# Fitting a minibinder to a charged face of an IS200-like transposase

How do you cover a protein surface where greasy side chains lie among acids and bases? Burying hydrocarbon usually pays, but stripping water from a charge is costly unless it gains a partner. That is the problem posed by this target, a transposase IS200-like domain-containing protein from Bacillota.

Target sequence: MARQKRLKSESGYYHIMMRGNERRDIFLDDQDKIRFIETISEKKQEDRFYLHAFCLMDNHIHLMVSEGTEDIATVIKRIAVSYVYYFNKKYKRVGHLFQDRYRSEVVEDDRYVLALARYIHNNPVKAGLTKTAGEYRWSSYICYIDEKQYLNKILDKQIILAMFSEDKEKAKKLYKEFMNKENDDQFIDLQEEKQIMDEEEAKLLFKQLSAGQGENKEIIREFKQKTNLSLRQIAAIAGISKDKVNKFLKDD

Starting minibinder, 67 residues: MRWPRFNLLVNRGDSPSTIRDLLRLAVKIDNGDDDDVVFDDDDVIVEEQETDSEVVVILLVDARLRR

In silico complex, binder last:
């Protein structure tokens, strides 16, 4: 199957997920995570890109970045090449460490920026590594609530905090509250790997969506987003032609 | 010469080598240069900070730069 072209963000903001091959751990000790942060700092010089949030998990990395003087694909390649050289040398490996393509999601909406920041910073809590986001040393969350953290020099947190308040102390308090709200934030990187919904689950979801208020176009779009089913599968479950499904999913 | 302080999130069980590596990273980020960072275990002053209702151990570690 031919590779899909990555979407280009009109805002210049991206959610990047980098995952180890076969879900391999890409960080085996604390020094490895320290080296990756050092690599980010080196590659960020001269406004090449801006870093808004990050989280280093043992087998994958989440970044929220925006473009500076270099395009995001070039930035990610430079980071990956530098880190892979270090990792392979340290552990006597050859070959690829990361999946062939990093995963990216464009961020065009302020609400998505906020939800993405919460998603990235809550990743360690959702994974059961810590009870609170502030306990995880390898994410940017602590920088959002503590101006004295050393990583603040490489973190560009103004856009997110300003959405809450011009008063920095109030913005931090509101962000902490936002972080603690119950949510079902879902982003393409983890949800794509979670499960392939079987046919019976898909039929149940469609029945639930159809019971709500909404037009057939809205129902079909939400169904496609939540399931990632083919047009043929959607048509079969929804009881309409594949041509109608295609028309409902087209941009206007 | 003034000795910079860095807020590091460290665990009580962290090895001295981990703390040194975090300090070198912090100095590099702060100054853009970590080539001259030298310290021994006696130069590390660990200070726990009280936070709000969340338990976050934020340790201040003093470092000396030597040339």
């Amino acid at each position: 199957m031919a590779r899909q072209k990555r979407l280009k963000s009109e805002s210049g903001y991206y959610h990047i997920m980098m995952r180890g091959n076969e879900r391999r751990d890409i960080f085996l000790d604390d020094q490895d995570k320290i080296r990756f942060i050092e690599t980010i700092s080196e590659k960020k010089q001269e406004d090449r890109f801006y870093l808004h949030a990050f989280c280093l998990m043992d087998n994958h990395i989440h970044l929220m970045v925006s473009e500076g003087t270099e395009d995001i694909a070039t930035v990610i390649k430079r980071i990956a090449v530098s880190y892979v050289y270090y990792f392979n040398k340290k552990y006597k490996r050859v070959g690829h460490l990361f999946q062939d393509r990093y995963r990216s999601e464009v961020v065009e909406d302020d609400r998505y920026v906020l939800a993405l920041a919460r998603y990235i910073h809550n990743n360690p809590v959702k994974a059961g590594l810590t009870k609170t986001a502030g306990e995880y040393r390898w994410s940017s969350y602590i920088c959002y609530i503590d101006e004295k953290q050393y990583l603040n020099k490489i973190l560009d947190k103004q856009i997110i905090l300003a959405m809450f308040s011009e008063d920095k102390e109030k913005a931090k308090k509101l962000y902490k509250e936002f972080m603690n709200k119950e949510n079902d934030d879902q982003f393409i990187d983890l949800q794509e790997e979670k499960q392939i919904m079987d046919e019976e689950e898909a039929k149940l979801l469609f029945k639930q969506l159809s019971a709500g208020q909404g037009e057939n176009k809205e129902i079909i779009r939400e169904f496609k987003q939540k399931t990632n089913l083919s047009l043929r599968q959607i048509a079969a479950i929804a009881g309409i032609s594949k041509d109608k499904v295609n028309k409902f999913l087209k941009d206007d | 010469m003034r000795w910079p302080r860095f807020n590091l999130l460290v665990n009580r069980g962290d090895s001295p080598s981990t703390i040194r590596d975090l300090l070198r990273l912090a100095v590099k980020i702060d100054n853009g240069d970590d080539d001259d960072v030298v310290f021994d275990d006696d130069d590390v002053i660990v200070e726990e900070q009280e936070t709000d209702s969340e338990v976050v151990v934020i340790l201040l570690v003093d470092a000396r730069l030597r040339r």

All structures and binding effects here are inferred by computation, not observed in experiments. Each variant is compared with the template, meaning the best design so far, and substitutions are always in the binder.

## The binder's loops and helix

The first variant changes glutamate 54 to aspartate in a loop. The starting design has no reliably modelled binding mode, so the glutamate has no assignable contacts. The predicted effect is strongly positive, and this becomes the template. The binder now takes a defined position, yet its Asp54 makes no lasting contact with the target, so direct interactions do not explain the gain.

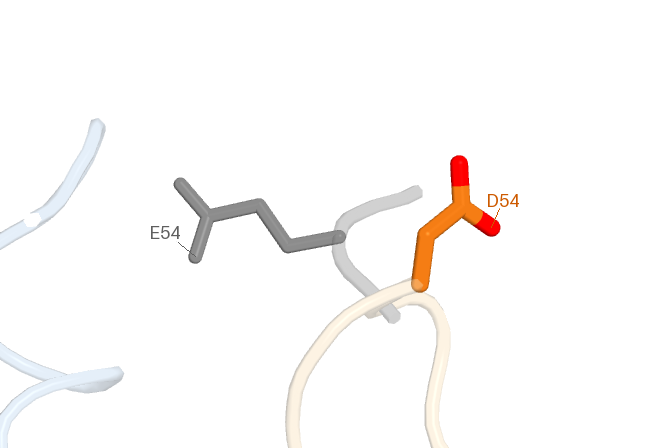
Glutamate 54 to aspartate, with the old binder overlaid on the new pose: the old side chain is gray, the new one orange, and target residues, blue in close-ups, are too distant to appear. Each close-up shows one of several predicted models, with close polar atoms joined by dashes; some don't hold up in repeat predictions, and the text doesn't count them.

Threonine 51 to valine alters a nearby loop residue that also has no steady target partner. This is computed to be highly unfavorable. The valine stays out of contact, but hydrogen bonds from binder Ser53 to target Glu135 and from binder Asp33 to target Ser41 disappear, while the backbone of binder Leu9 gains one to target Arg137. Losing the hydroxyl may reshape the loop and shift the binder.

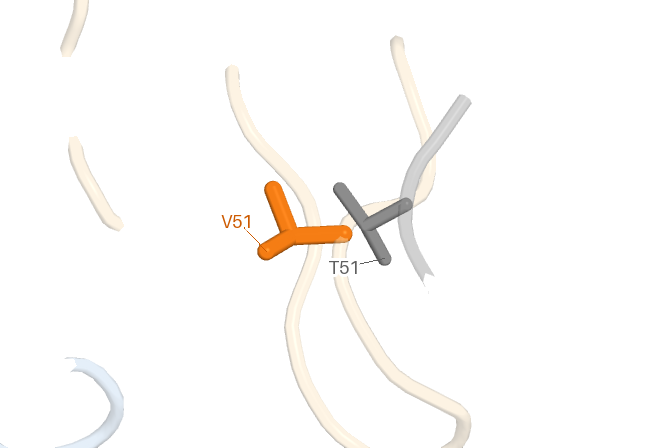
Threonine 51 to valine, with no target residue near enough to draw.

Four substitutions come together next: phenylalanine 6 to isoleucine, aspartate 14 to phenylalanine, threonine 18 to aspartate and isoleucine 29 to tyrosine. Binder Phe6, on the first strand, rests on target Tyr150, and loop residue Asp14 forms a salt bridge with target Arg137. On the binder's helix, Thr18 meets target Asp30, and Ile29 nestles among target Ser41, Tyr150, Lys153 and Ile154. The set is predicted to be severely damaging, and no credible complex emerges. Crowding by tyrosine, a lost salt bridge and an acid facing an acid are all plausible causes.

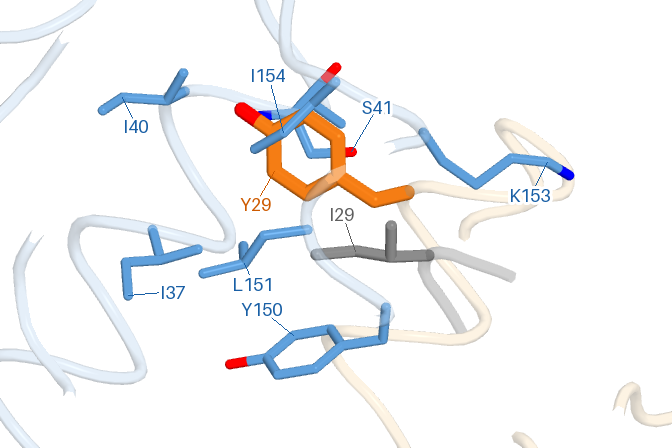
Isoleucine 29 to tyrosine, overlaid on the template's pose near target Ser41, Tyr150, Lys153 and Ile154.

Proline 4 to leucine, on the first strand, is paired with leucine 23 to valine, on the helix. Neither original residue consistently touches the target. The variant underperforms in silico. The replacements make no steady contacts either, but binder Ile29 and Asp33 lose hold of target Ser41, and binder Asn7 loses its packing against target Asp146. Valine is a poorer helix former than leucine, which might contribute.

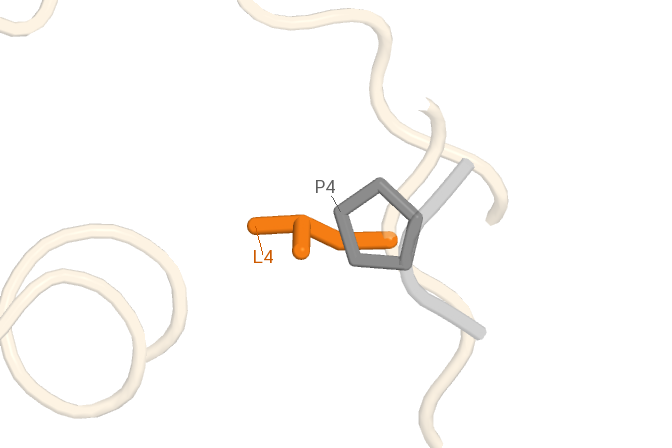
Proline 4 to leucine, with no target residue within drawing range.

Another variant combines proline 4 to leucine with three loop substitutions: aspartate 33 to glycine, aspartate 40 to glutamate and valine 55 to aspartate. Binder Asp33 hydrogen-bonds to target Ser41 and Gln45, binder Val55 leans on target Glu135, and the other two lack regular partners. The combination is predicted to be advantageous, and all four substitutions enter the template.

Binder Leu9 gains contact with target Glu135, but much else looks costly. The hydrogen bonds from position 33 vanish, and binder Asp55 and Asp35 sit near target Glu135 and Glu38, respectively. Glycine may ease the turn after the helix, though the contacts do not account for the improvement and no single substitution can claim it.

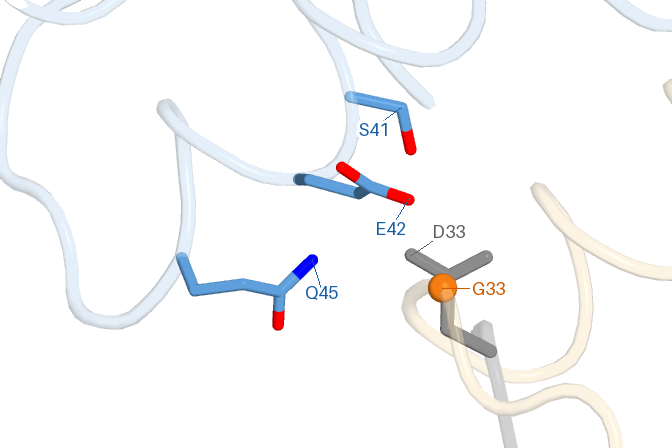
Aspartate 33 to glycine beside target Ser41, Glu42 and Gln45.

## The strand edge and the helix face

The next variant changes asparagine 7 to histidine, leucine 9 to tyrosine, alanine 26 to tryptophan and isoleucine 58 to asparagine. On the binder's first strand, Asn7 hydrogen-bonds to target Asp146 and pairs its backbone with target Lys148 and Tyr150, while Leu9 lies against target Glu135, Arg137 and Ile142. The helix's Ala26 meets target Tyr150, and the third strand's Ile58 grazes target Asp146 and Gln149. The predicted effect is sharply negative, with no dependable placement of the binder. Three larger rings probably overfill the interface, although a polar residue at 58 could also disturb the fold.

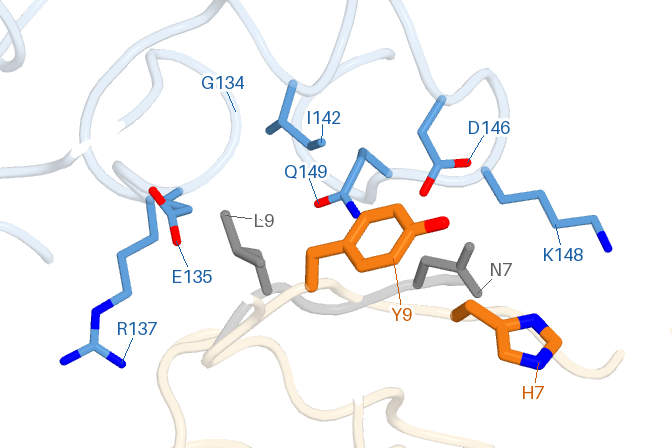
Asparagine 7 to histidine and leucine 9 to tyrosine, overlaid on the template's pose near target Glu135, Arg137, Ile142 and Asp146.

Lysine 28 to arginine comes with valine 38 to threonine. The lysine reaches from the binder's helix to form salt bridges with target Glu38 and Glu42, whereas the loop valine has no stable target contact. This pair outperforms the template in silico, and both are carried forward. Arginine keeps both bridges, threonine stays out of contact, and binder Asp35 no longer crowds target Glu38. Relief of that repulsion may be the benefit.

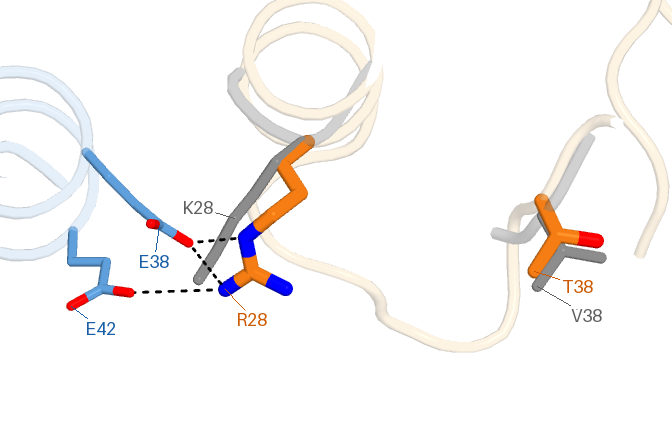
Lysine 28 to arginine and valine 38 to threonine, with target Glu38 and Glu42.

Now take asparagine 7 to valine, leucine 22 to methionine, alanine 26 to glutamate and arginine 28 to methionine. Binder Leu22 sits on target Ile34 and Trp138, and the others hold the strand and helix contacts just described. The variant is computed to be very unfavorable and cannot be placed with confidence. It removes a hydrogen-bonding amide and a bridging positive charge while putting an acid beside target Tyr150, any of which could be responsible.

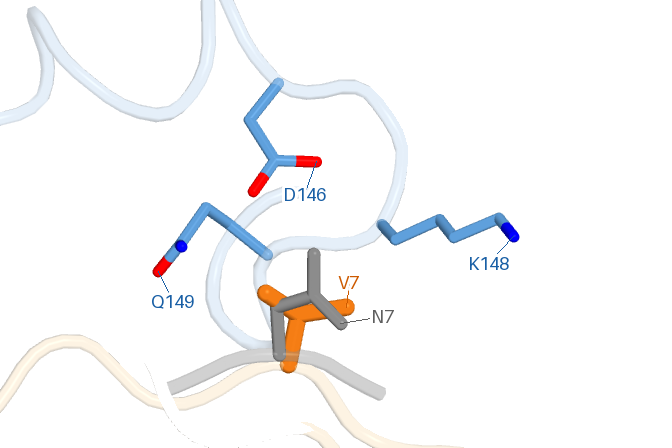
Asparagine 7 to valine, overlaid on the template's pose by target Asp146, Lys148 and Gln149.

Three reversions, arginine 28 to lysine, glycine 33 to aspartate and aspartate 55 to valine, accompany leucine 60 to isoleucine on the third strand. In the template, Arg28 bridges the two target glutamates, Gly33 brushes target Gln45, Asp55 lies near target Glu135, and Leu60 has no steady partner. The predicted effect is negative. Lysine retains both bridges, but binder Asp33 now presses against target Glu42 without recovering its hydrogen bonds, and binder Leu9 loses target Glu135. The closely paired acids are a reasonable suspect.

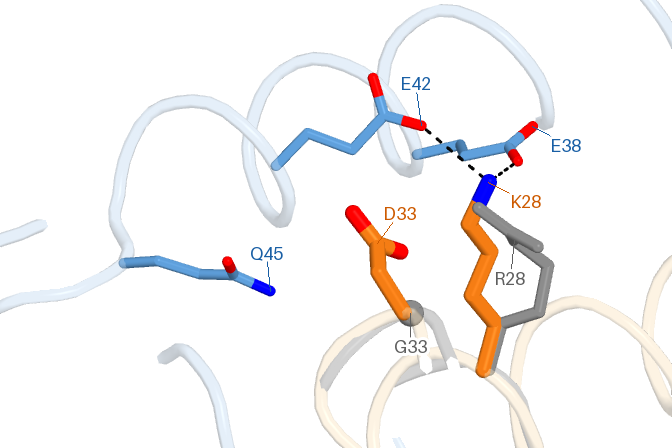
Arginine 28 to lysine and glycine 33 to aspartate near target Glu38, Glu42 and Gln45.

## Around target Arg137 and the glutamate pair

Leucine 9 to alanine, alone, shortens the side chain lying against target Glu135, Arg137 and Ile142. It is predicted to be damaging. Alanine only skims target Arg137, Ile142 and Gln149. The lost packing apparently matters more than the accompanying separation of binder Asp55 from target Glu135. Even charged residues have hydrocarbon stems that a leucine can cover.

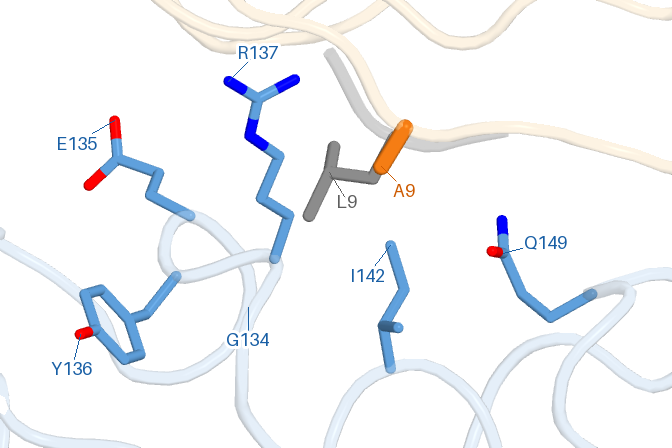
Leucine 9 to alanine among target Glu135, Arg137, Ile142 and Gln149.

On the helix, serine 17 to glutamate joins arginine 28 to lysine. The serine has no persistent contact, while the arginine pairs with target Glu38 and Glu42. The pair is predicted to be tolerated, with no clear change, and the template stays. Binder Glu17 finds no partner, and lysine makes both bridges. Either base seems adequate, hinting that binder Thr38 contributed to the earlier gain, though it is never tested alone.

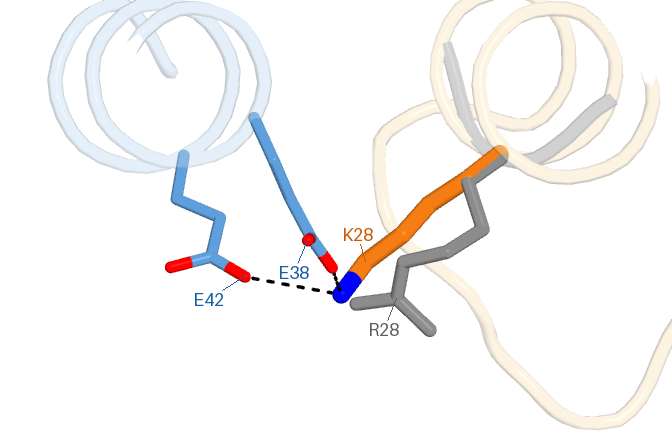
Arginine 28 to lysine opposite target Glu38 and Glu42.

Leucine 9 to phenylalanine is combined with aspartate 14 to phenylalanine. The leucine covers target Glu135, Arg137 and Ile142, and the aspartate bridges to target Arg137 despite lying near target Asp30. In silico, this variant underperforms by a wide margin. Binder Phe9 keeps target Ile142 but shifts toward target Asp146 and Gln149, while binder Phe14 touches target Arg137 without balancing its charge. Displaced packing and the missing salt bridge may both contribute.

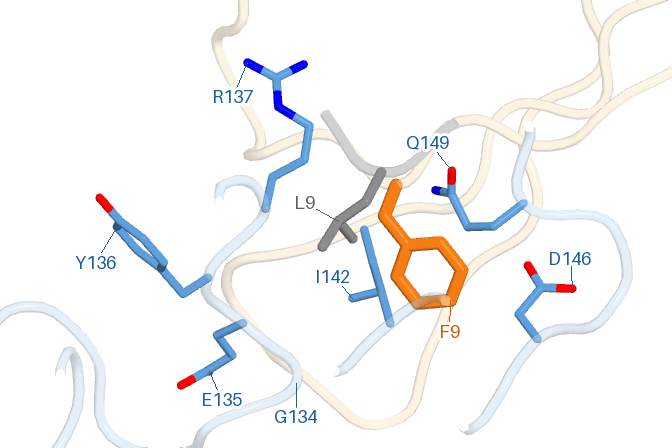
Leucine 9 to phenylalanine near target Glu135, Arg137, Ile142, Asp146 and Gln149.

## Target Tyr150 and the binder's periphery

Valine 10 to alanine and alanine 26 to valine alter a strand residue that lightly touches target Arg137 and the helix residue against target Tyr150. Together they are predicted to be highly damaging, leaving no trustworthy pose. Tryptophan, glutamate and valine at 26 have now all accompanied this result, suggesting room for little more than a methyl group, though each came with other substitutions.

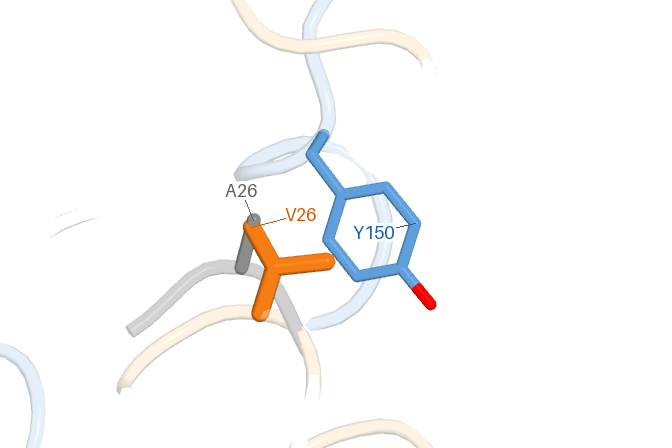
Alanine 26 to valine, overlaid on the template's pose beside target Tyr150.

Methionine 1 to valine changes the binder's N-terminal residue, which has no sustained target contact. The computed effect is about neutral, so methionine stays. Valine likewise engages nothing, which probably explains the indifference.

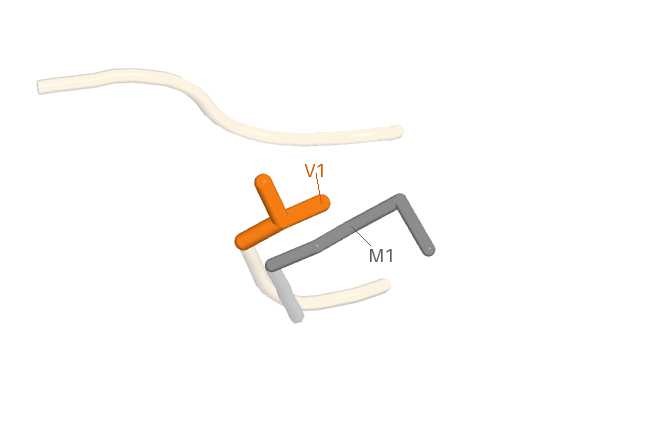
Methionine 1 to valine, with no target residue close enough to show.

Leucine 60 to isoleucine, by itself, changes a third-strand residue with no regular target partner. It is predicted to be tolerated but brings no clear gain and is not kept. Isoleucine also stays out of contact. Since lysine at 28 seems acceptable too, the earlier loss with three reversions probably traces to position 33, position 55 or both.

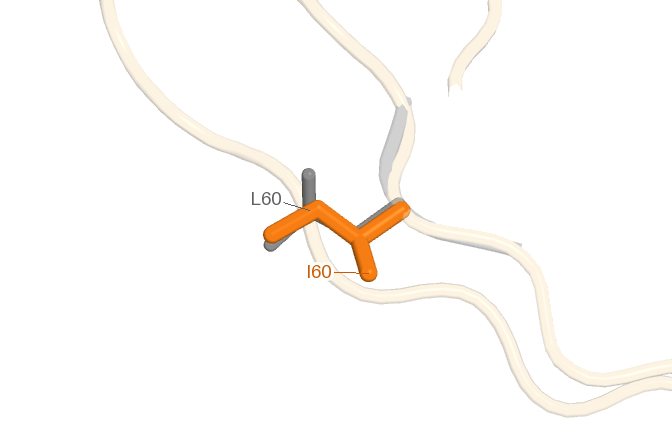
Leucine 60 to isoleucine, with no target residue nearby to draw.

## The whole interface

The best design is the template that acquired Arg28 and Thr38, and it also carries Leu4, Gly33, Glu40, Asp54 and Asp55. It far outperforms the start in silico and has a confidently predicted interface.

Final sequence: MRWLRFNLLVNRGDSPSTIRDLLRLAVRIDNGGDDDVTFEDDDVIVEEQETDSDDVVILLVDARLRR

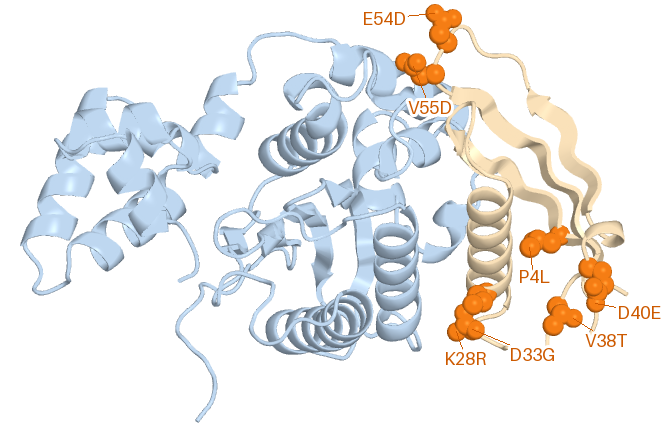
The final complex, with the target pale blue, the binder pale orange and side chains that differ from the start as orange spheres.

The predictions favor a binder that surrounds target Tyr150 with nonpolar side chains, here Phe6, Leu8, Leu25, Ile29 and a small Ala26. Binder Leu22 extends that packing to target Ile34 and Trp138. Along the binder's strand, Asn7 supplies hydrogen bonds, and position 9 appears to suit a medium-sized aliphatic residue, with leucine over alanine the only preference there tested alone.

Around this core, the modelled interface pairs opposite charges: binder Asp14 with target Arg137, binder Asp30 with target Lys153, and arginine or lysine at binder position 28 with target Glu38 and Glu42. Binder Ser53 adds a hydrogen bond to target Glu135. In the same loop, the predictions favor Asp54 and Thr51 although neither steadily touches the target.

They lean against enlarging binder position 26, placing aromatic rings at 9, 14 or 29, and pressing an acid against target Glu42, although these cautions all rest on combined substitutions.